Reshaping a minibinder against carp transthyretin

The target is transthyretin from Cyprinus carpio, or a portion of it, with this sequence: ACKRLQGRIVDSVFALRSSPITTHVLNTGDGVPAARMALSLHRLDPRMAIWNLITIGKTDEDGRCPGLITSDAFTPGLYKVRFETGQYWESLGQSSFYPYVEVCRN

The starting binder is a 65-residue minibinder: GPPPVLKDKDGKPVVSESLQKKVEEAKKKAEEGDPPQEIEEGDWVLVDAAQDKDKKLSFLLIALN

The predicted pose of the binder on its target:
Amino acid sequence: ACKRLQGRIVDSVFALRSSPITTHVLNTGDGVPAARMALSLHRLDPRMAIWNLITIGKTDEDGRCPGLITSDAFTPGLYKVRFETGQYWESLGQSSFYPYVEVCRN
Amino acid sequence: GPPPVLKDKDGKPVVSESLQKKVEEAKKKAEEGDPPQEIEEGDWVLVDAAQDKDKKLSFLLIALN
Repeated sequence: ACKRLQGRIVDSVFALRSSPITTHVLNTGDGVPAARMALSLHRLDPRMAIWNLITIGKTDEDGRCPGLITSDAFTPGLYKVRFETGQYWESLGQSSFYPYVEVCRN
Repeated sequence: GPPPVLKDKDGKPVVSESLQKKVEEAKKKAEEGDPPQEIEEGDWVLVDAAQDKDKKLSFLLIALN
């Protein structure tokens, strides 16, 4: 019998594909993904009441940022992503009312 | 022409028809001078306005899952 009968390879692939935190950014003005937007992931240290930086990244051509955090690095808690929206709009020749936007996830 | 449909890099629709309608409604209200409404549907939020040289407002739609 071949080793595929153990069936665990498929489960491992699905587990590896899952990211505990994902994001997707769309530009509603042009109807396209917001590509190459800088962003950073933070986790609240509830003991010190400070935000610890976990990851810095950029959105890809789909407006996503794969691998923001791995399952091994993930712990339950309050997270936020800071999207550098002002830099994004500036790169498109537009001015923005805000320098960035933060979105939280519990 | 019809308003832009939110699509991925391959041109496939990304958001539900319900969310698309809410986004279009919020854009219409902003064109009427109302402040942008915060929209939430599932993990999507409508955020941040920018203004181009034509004074048109543009918005982002962000999901954090």

The site is built largely from the target's strands and adjoining loops. The binder's third strand pairs, backbone to backbone, with the target stretch from Thr22 to Thr28, and sets Leu60, Ile62 and Leu64 against a mostly hydrophobic surface. Its second strand pairs with target Ser95 and Phe97, near the helix that carries target Trp89. The binder's N-terminal loop reaches across target Leu26 and Asp30 to an acidic pair on the target, Glu61 and Asp62.

All structures and binding outcomes here are computed predictions, not measurements. Each round makes its changes to the binder on the best design so far.

1. With proline introduced in place of Val5, the predicted affinity holds steady. This loop residue only grazes target Gly31 as either valine or proline, so there seems to be little to gain or lose directly. Binder Ile62 picks up a contact with target Val103, to no evident benefit. The starting design is kept.

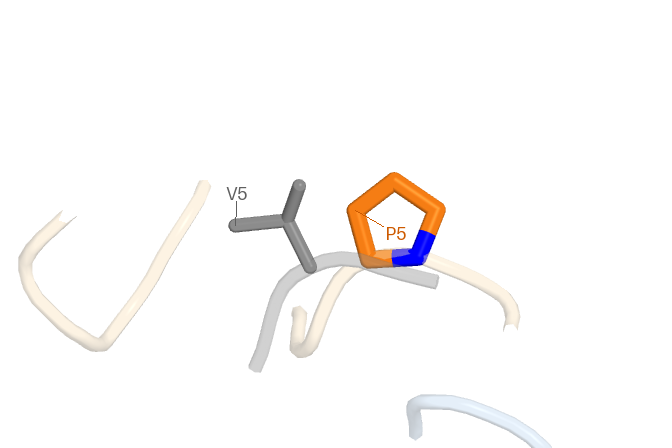
Proline in place of Val5, with the old side chain gray and the new one orange; target residues are blue in close-ups, but none is near enough to appear here. Only one of the repeated predictions is pictured each time, with dashes for its possible hydrogen bonds; the text follows the consensus of the predictions, so the two can differ.

2. With glutamate in place of Asn65, the binder is expected to bind about as well as before. This last residue of the third strand keeps its backbone pairing with target Thr22, and glutamate adds a hydrogen bond to the same residue. A polar bond at a chain end may earn little because water competes for both partners. The change is not carried forward.

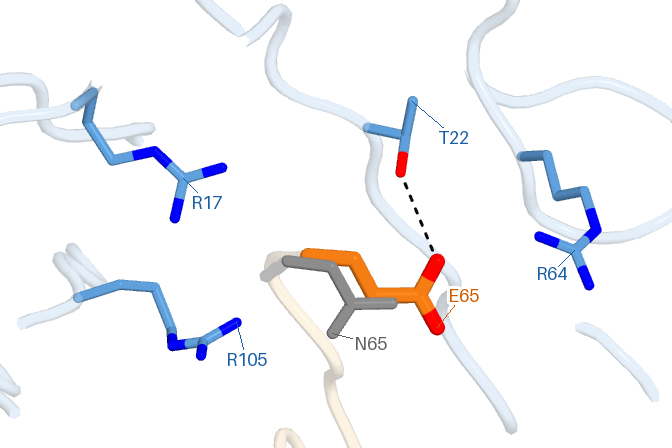
Glutamate in place of Asn65, with the old binder laid onto the new pose, beside target Arg17, Thr22, Arg64 and Arg105.

3. The variant with isoleucine in place of Lys9, phenylalanine in place of Val45, alanine in place of Gln51 and phenylalanine in place of Leu61 is predicted to reduce affinity greatly. Beforehand, Lys9 lies against target Glu61 and Asp62, Gln51 pairs with the backbone of target Ser95, Leu61 rests on target Leu26 and Thr28, and Val45 has no lasting contact. The variant cannot be placed reliably on the target, so no single change can be blamed. All four are dropped.

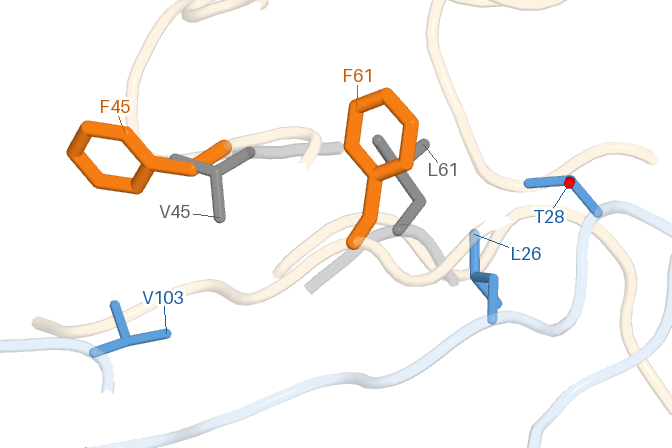
Phenylalanine in place of both Leu61 and Val45, laid onto the earlier design's pose, with target Leu26, Thr28 and Val103.

4. With glycine in place of Lys9, the modelled affinity stays about level. Lysine lies against target Glu61 and Asp62, whereas glycine only skims target Pro33 and Asp62. A positive side chain beside acidic ones looks valuable, yet in this design it appears dispensable. The starting design remains the best so far.

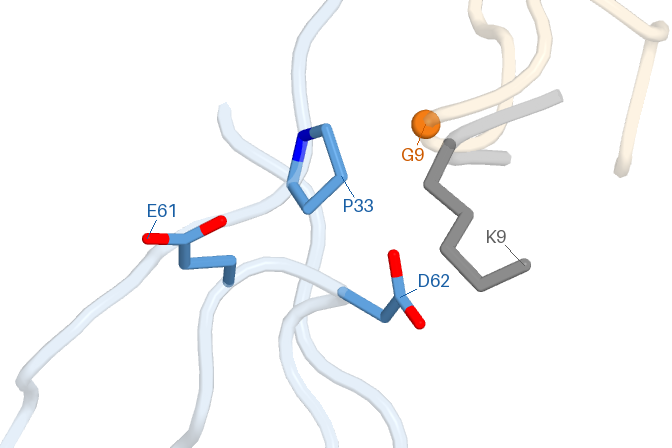
Glycine in place of Lys9, near target Pro33, Glu61 and Asp62.

5. With arginine in place of Lys7, asparagine in place of Asp8, isoleucine in place of Leu60 and arginine in place of Leu64, the binder is expected to bind far more weakly. The original loop residues hardly meet the target, but Leu60 sits against target Met37, Tyr88 and Trp89, and Leu64 against target Ile21, Val81, Val103 and Arg105. No dependable complex emerges for the variant. Placing arginine among hydrophobic groups and beside another arginine is a plausible cause, though this round does not isolate it. The set is discarded.

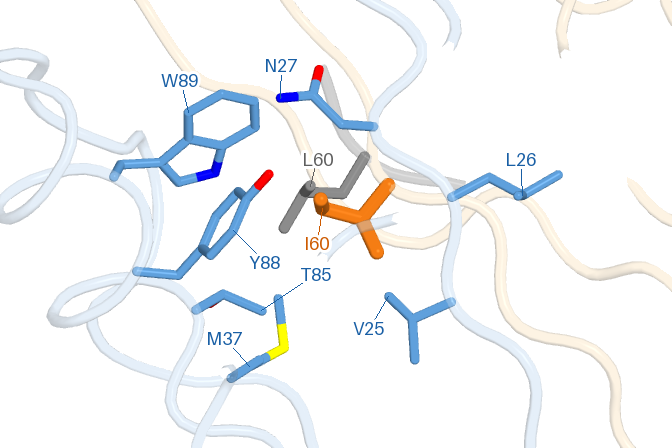
Isoleucine in place of Leu60, among target residues including Met37, Thr85, Tyr88 and Trp89.

6. Alanine in place of Val5, together with valine in place of both Leu60 and Ile62, is computed to lower affinity. Position 5 loses its faint touch on target Gly31, and Val62 still meets target Val25 and Phe83. Val60 keeps target Met37 and Trp89 but no longer reaches target Asn27, Thr85 or Tyr88. An underfilled pocket at position 60 is a reasonable suspect, although the other changes may contribute. None is kept.

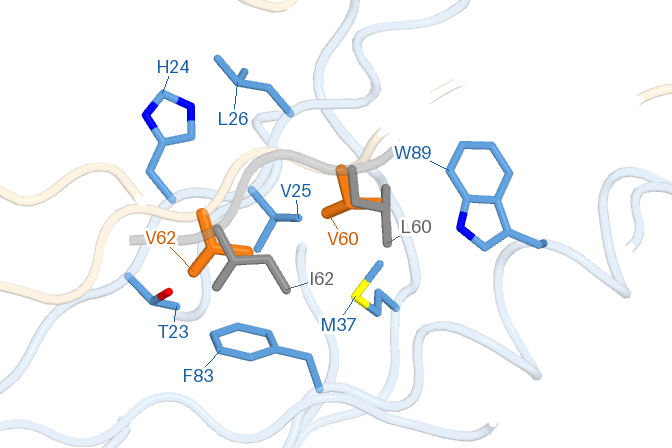
Valine in place of Leu60 and Ile62, with target residues including Val25, Met37, Phe83 and Trp89.

7. With asparagine introduced in place of Ile62, the predicted affinity falls sharply. Isoleucine extends from the third strand onto target Val25 and Phe83, while the variant has no trustworthy bound arrangement. Asparagine is not much smaller, which suggests that polarity is the problem: an amide gives up its water and gets little back from a hydrophobic surface. Ile62 stays.

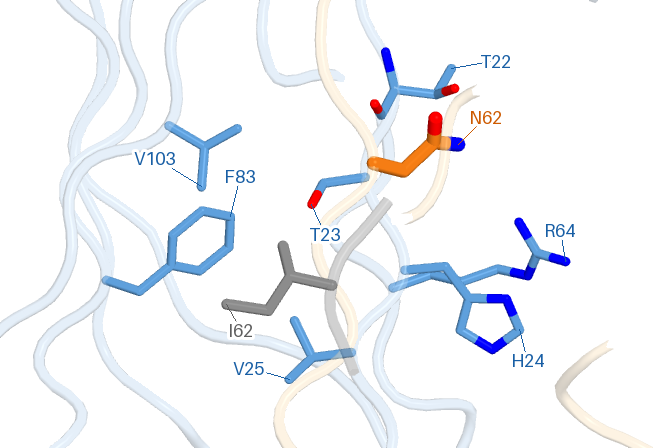
Asparagine in place of Ile62, laid onto the earlier design's pose, with target residues including Val25, Phe83 and Val103.

8. With tryptophan in place of Ala49, the binder is expected to bind better. Alanine on the second strand offers only backbone pairing with target Phe97. Tryptophan preserves this and lays its ring against target Phe97 and Tyr98, and that aromatic packing may explain the gain in this setting. Other contacts shift too: binder Leu46 gains a backbone hydrogen bond to target Arg8, and binder Leu57 leaves target Phe97. This becomes the best design so far.

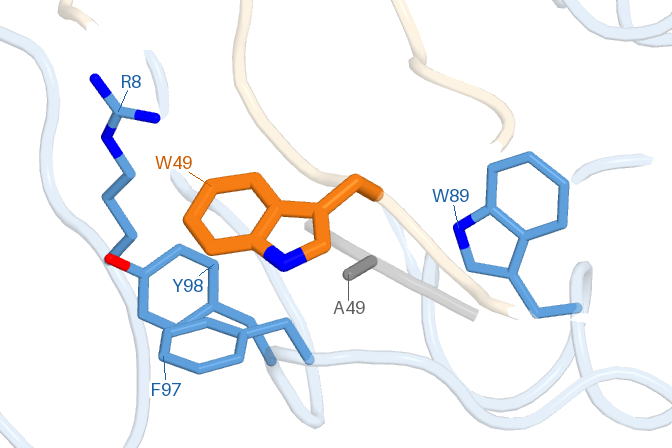
Tryptophan in place of Ala49, with target Arg8, Trp89, Phe97 and Tyr98.

9. Asparagine in place of Asp48 is predicted to be an affinity-reducing change. From the second strand, aspartate hydrogen-bonds to target Thr85, Trp89 and Ser96 and to the backbone of target Tyr98. Asparagine keeps the bonds to Thr85 and Trp89 and meets target Val101, but loses Ser96 and Tyr98. The thinner network may account for the loss in this particular design. Asp48 is retained.

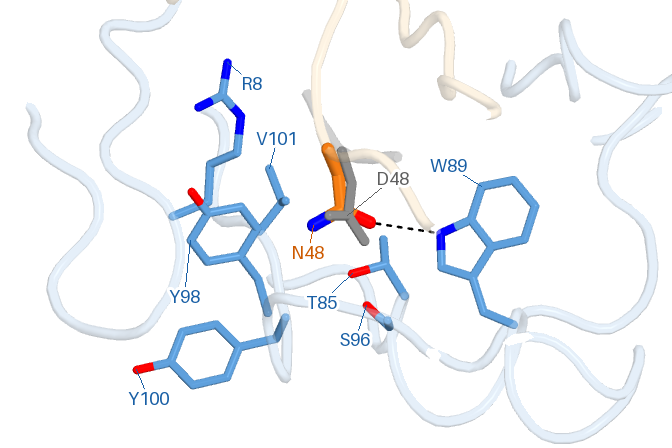
Asparagine in place of Asp48, with target residues including Thr85, Trp89, Ser96, Tyr98 and Val101.

10. With phenylalanine in place of Ala50, the computed affinity falls. Alanine touches target Trp89, and the larger ring also reaches target Gln94 and Ser95. Meanwhile, hydrogen bonds from binder Asp48 to target Ser96 and from binder Leu46 to target Arg8 disappear. The bulk may gain local contact at the price of disturbing the rest of the second strand. The change is dropped.

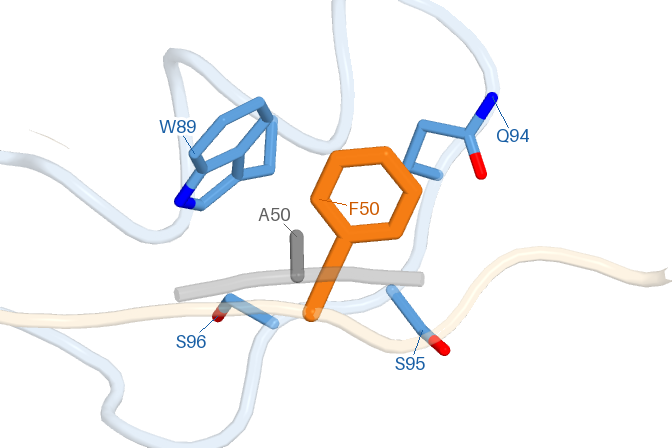
Phenylalanine in place of Ala50, with target Trp89, Gln94, Ser95 and Ser96.

11. With lysine in place of Ile62, the binder is expected to bind far worse. As with asparagine, the variant cannot be positioned with any certainty, so its contacts are unknown. Both results suggest that the surface around target Phe83 needs a nonpolar partner, and burying a charge is generally costly. Ile62 again stays.

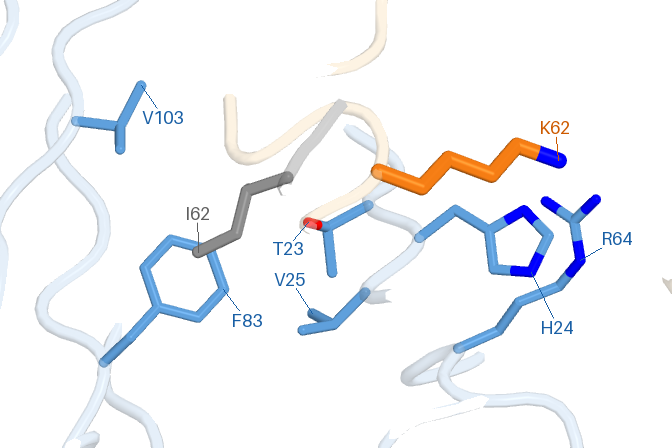
Lysine in place of Ile62, laid onto the earlier design's pose, with target residues including Val25, Arg64, Phe83 and Val103.

12. Serine in place of Leu64 brings a large loss of predicted affinity. Leucine fills the space among target Ile21, Val81, Val103 and Arg105. Serine gives up that packing and forms a hydrogen bond to the backbone of target Thr22, which apparently cannot replace the buried hydrophobic surface. The design from round 8 remains the best so far.

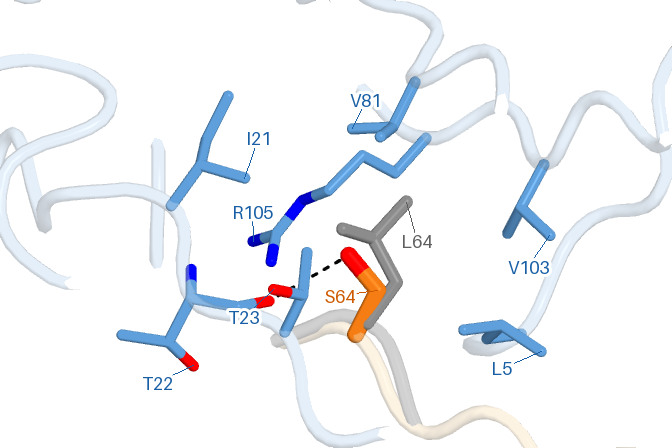
Serine in place of Leu64, with target residues including Ile21, Thr22, Val81, Val103 and Arg105.

13. With valine in place of Lys27, aspartate in place of Glu41, alanine in place of Val47 and asparagine in place of Asp48, the predicted affinity rises. Before and after, helix position 27 only brushes target Thr28, and position 41 on the first strand has no stable contact. Ala47 still meets target Val101 but loses a backbone hydrogen bond to target Arg8. Asn48, unfavorable alone in round 9, now keeps the bond to the backbone of target Tyr98. Its smaller neighbor may let it settle differently, but the credit cannot be divided. All four changes are carried forward.

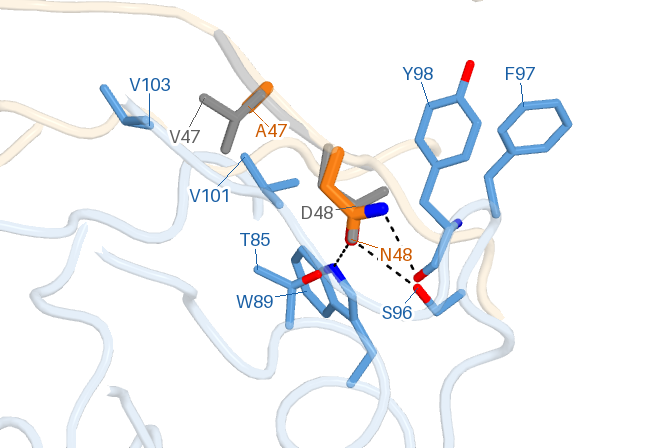
Asparagine in place of Asp48 and alanine in place of Val47, with target residues including Thr85, Trp89, Tyr98 and Val101.

14. With tryptophan in place of Ser58, the binder is expected to bind much more weakly. Serine on the third strand sits against target Trp89. Tryptophan also spreads over target Asn27, Gly29, Asp30 and Gln94, while binder Ala47 loses target Val101. The wider contact probably reflects crowding, much as at position 50, which also faces target Trp89. Ser58 is kept.

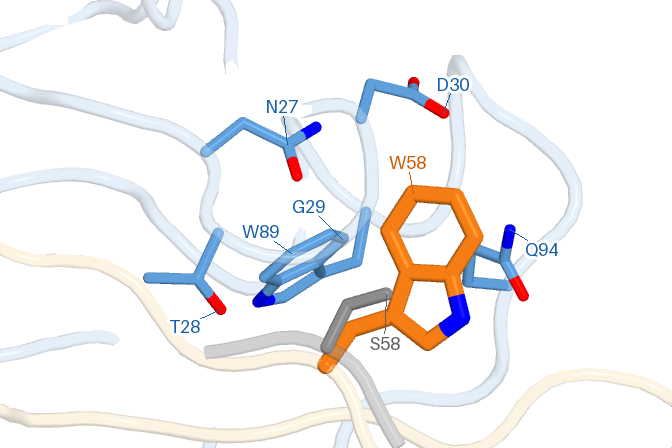
Tryptophan in place of Ser58, with target residues including Asn27, Gly29, Asp30, Trp89 and Gln94.

15. Alanine in place of Trp49 is computed to be an affinity-enhancing change. It keeps both the backbone pairing and the packing with target Phe97 and gives up target Tyr98, so the contacts do not explain the gain. This reverses round 8, but in a binder since altered at positions 47 and 48, among others. The value of the large ring seems to depend on its surroundings. Ala49 enters the best design so far.

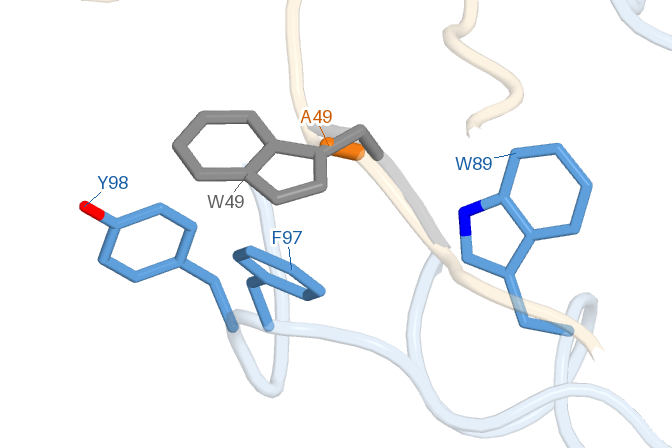
Alanine in place of Trp49, with target Trp89, Phe97 and Tyr98.

16. With proline in place of Val5, valine in place of Leu57 and methionine in place of Leu60, the modelled affinity increases. Pro5 only grazes target Gly31, and position 57 loses its slight contact with target Phe97. Methionine keeps leucine's contacts with target Val25, Met37, Thr85, Tyr88 and Trp89 and extends to target Ala34. Its longer, flexible chain may fill the pocket better, though it is not tested alone. Binder Pro36 and Lys56 also gain contacts, with target Phe97 and Gly29 respectively. All three changes are kept.

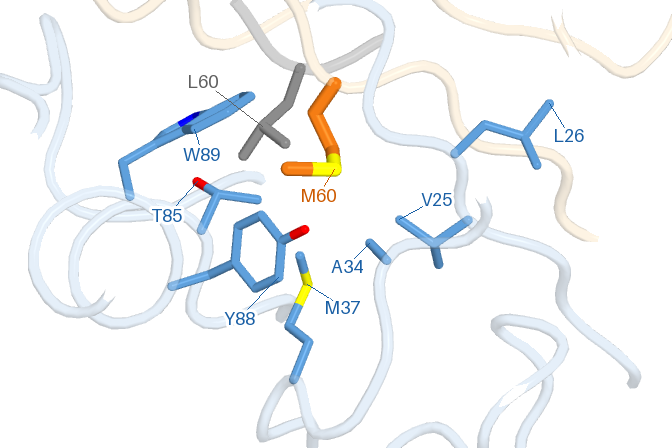
Methionine in place of Leu60, with target residues including Val25, Ala34, Met37, Tyr88 and Trp89.

17. With glutamine in place of Lys9, the binder is expected to bind worse. Both residues rest against target Asp62 and make a backbone hydrogen bond to it, while farther away binder Leu64 loses target Ile21. Losing the positive charge could matter, but glycine also removed it in round 4 without a clear cost, so the cause is uncertain. Lys9 stays.

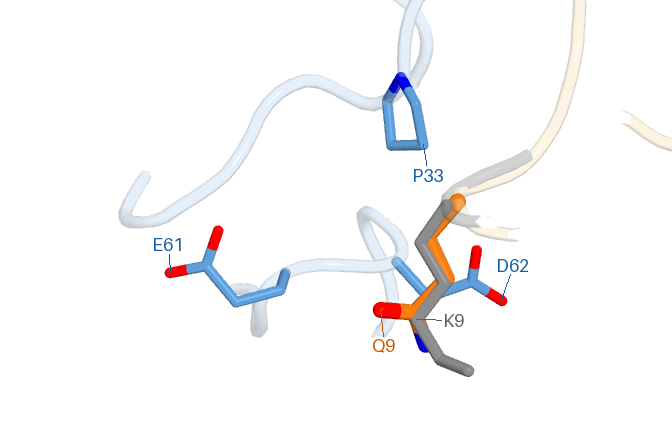
Glutamine in place of Lys9, near target Pro33, Glu61 and Asp62.

18. Glutamine in place of Met60 is predicted to weaken binding. It still meets target Val25, Met37, Thr85 and Trp89 and adds a hydrogen bond to that tryptophan, but loses target Ala34 and Tyr88. The two side chains are similar in length, so the pocket appears to prefer a nonpolar tip to an amide. Met60 is retained.

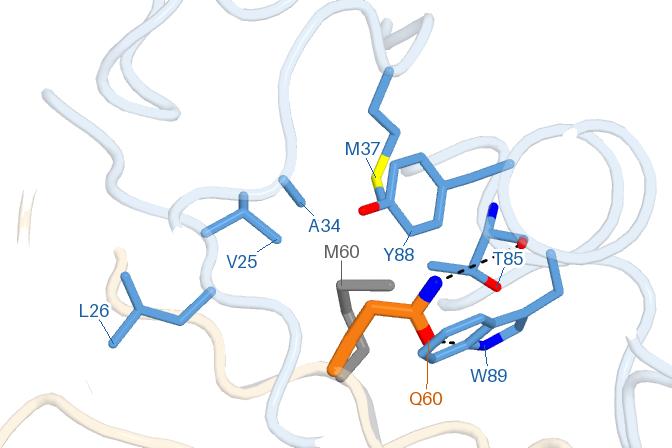
Glutamine in place of Met60, with target residues including Val25, Ala34, Met37, Tyr88 and Trp89.

The best design overall is the one from round 16: GPPPPLKDKDGKPVVSESLQKKVEEAVKKAEEGDPPQEIEDGDWVLANAAQDKDKKVSFMLIALN

It is predicted to bind far better than the starting binder, and differs from it by carrying Pro5, Val27, Asp41, Ala47, Asn48, Val57 and Met60.

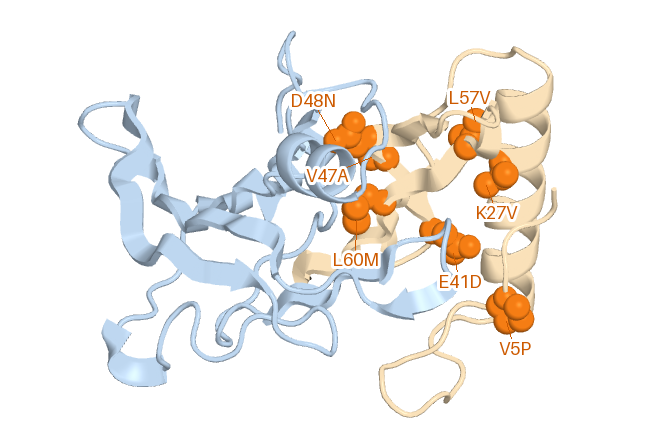
The whole final complex, with the target pale blue, the binder pale orange and the side chains that differ from the start as orange spheres.

For this target, the predictions favor a binder that pairs one strand with target Thr22 to Thr28 and another with target Ser95 and Phe97, with hydrophobic side chains at binder positions 60, 62 and 64 carrying the interface. Position 60 suits methionine or leucine, long enough to reach target Met37, Tyr88 and Trp89. Position 62 suits isoleucine against target Phe83, and position 64 suits leucine among target Ile21, Val81 and Val103. Polar or charged replacements at these positions are disfavored, even when they add a hydrogen bond.

On the binder's second strand, the predictions favor a short polar residue at position 48 that bonds to target Thr85 and the backbone of target Tyr98. The choice between aspartate and asparagine there, like that between alanine and tryptophan at position 49, appears to depend on the rest of the binder. Lysine is preferred to glutamine at position 9, beside target Asp62. Binder positions 50 and 58, both against target Trp89, are best kept small, since the aromatic rings tried there touch more of the target yet lower the predicted affinity.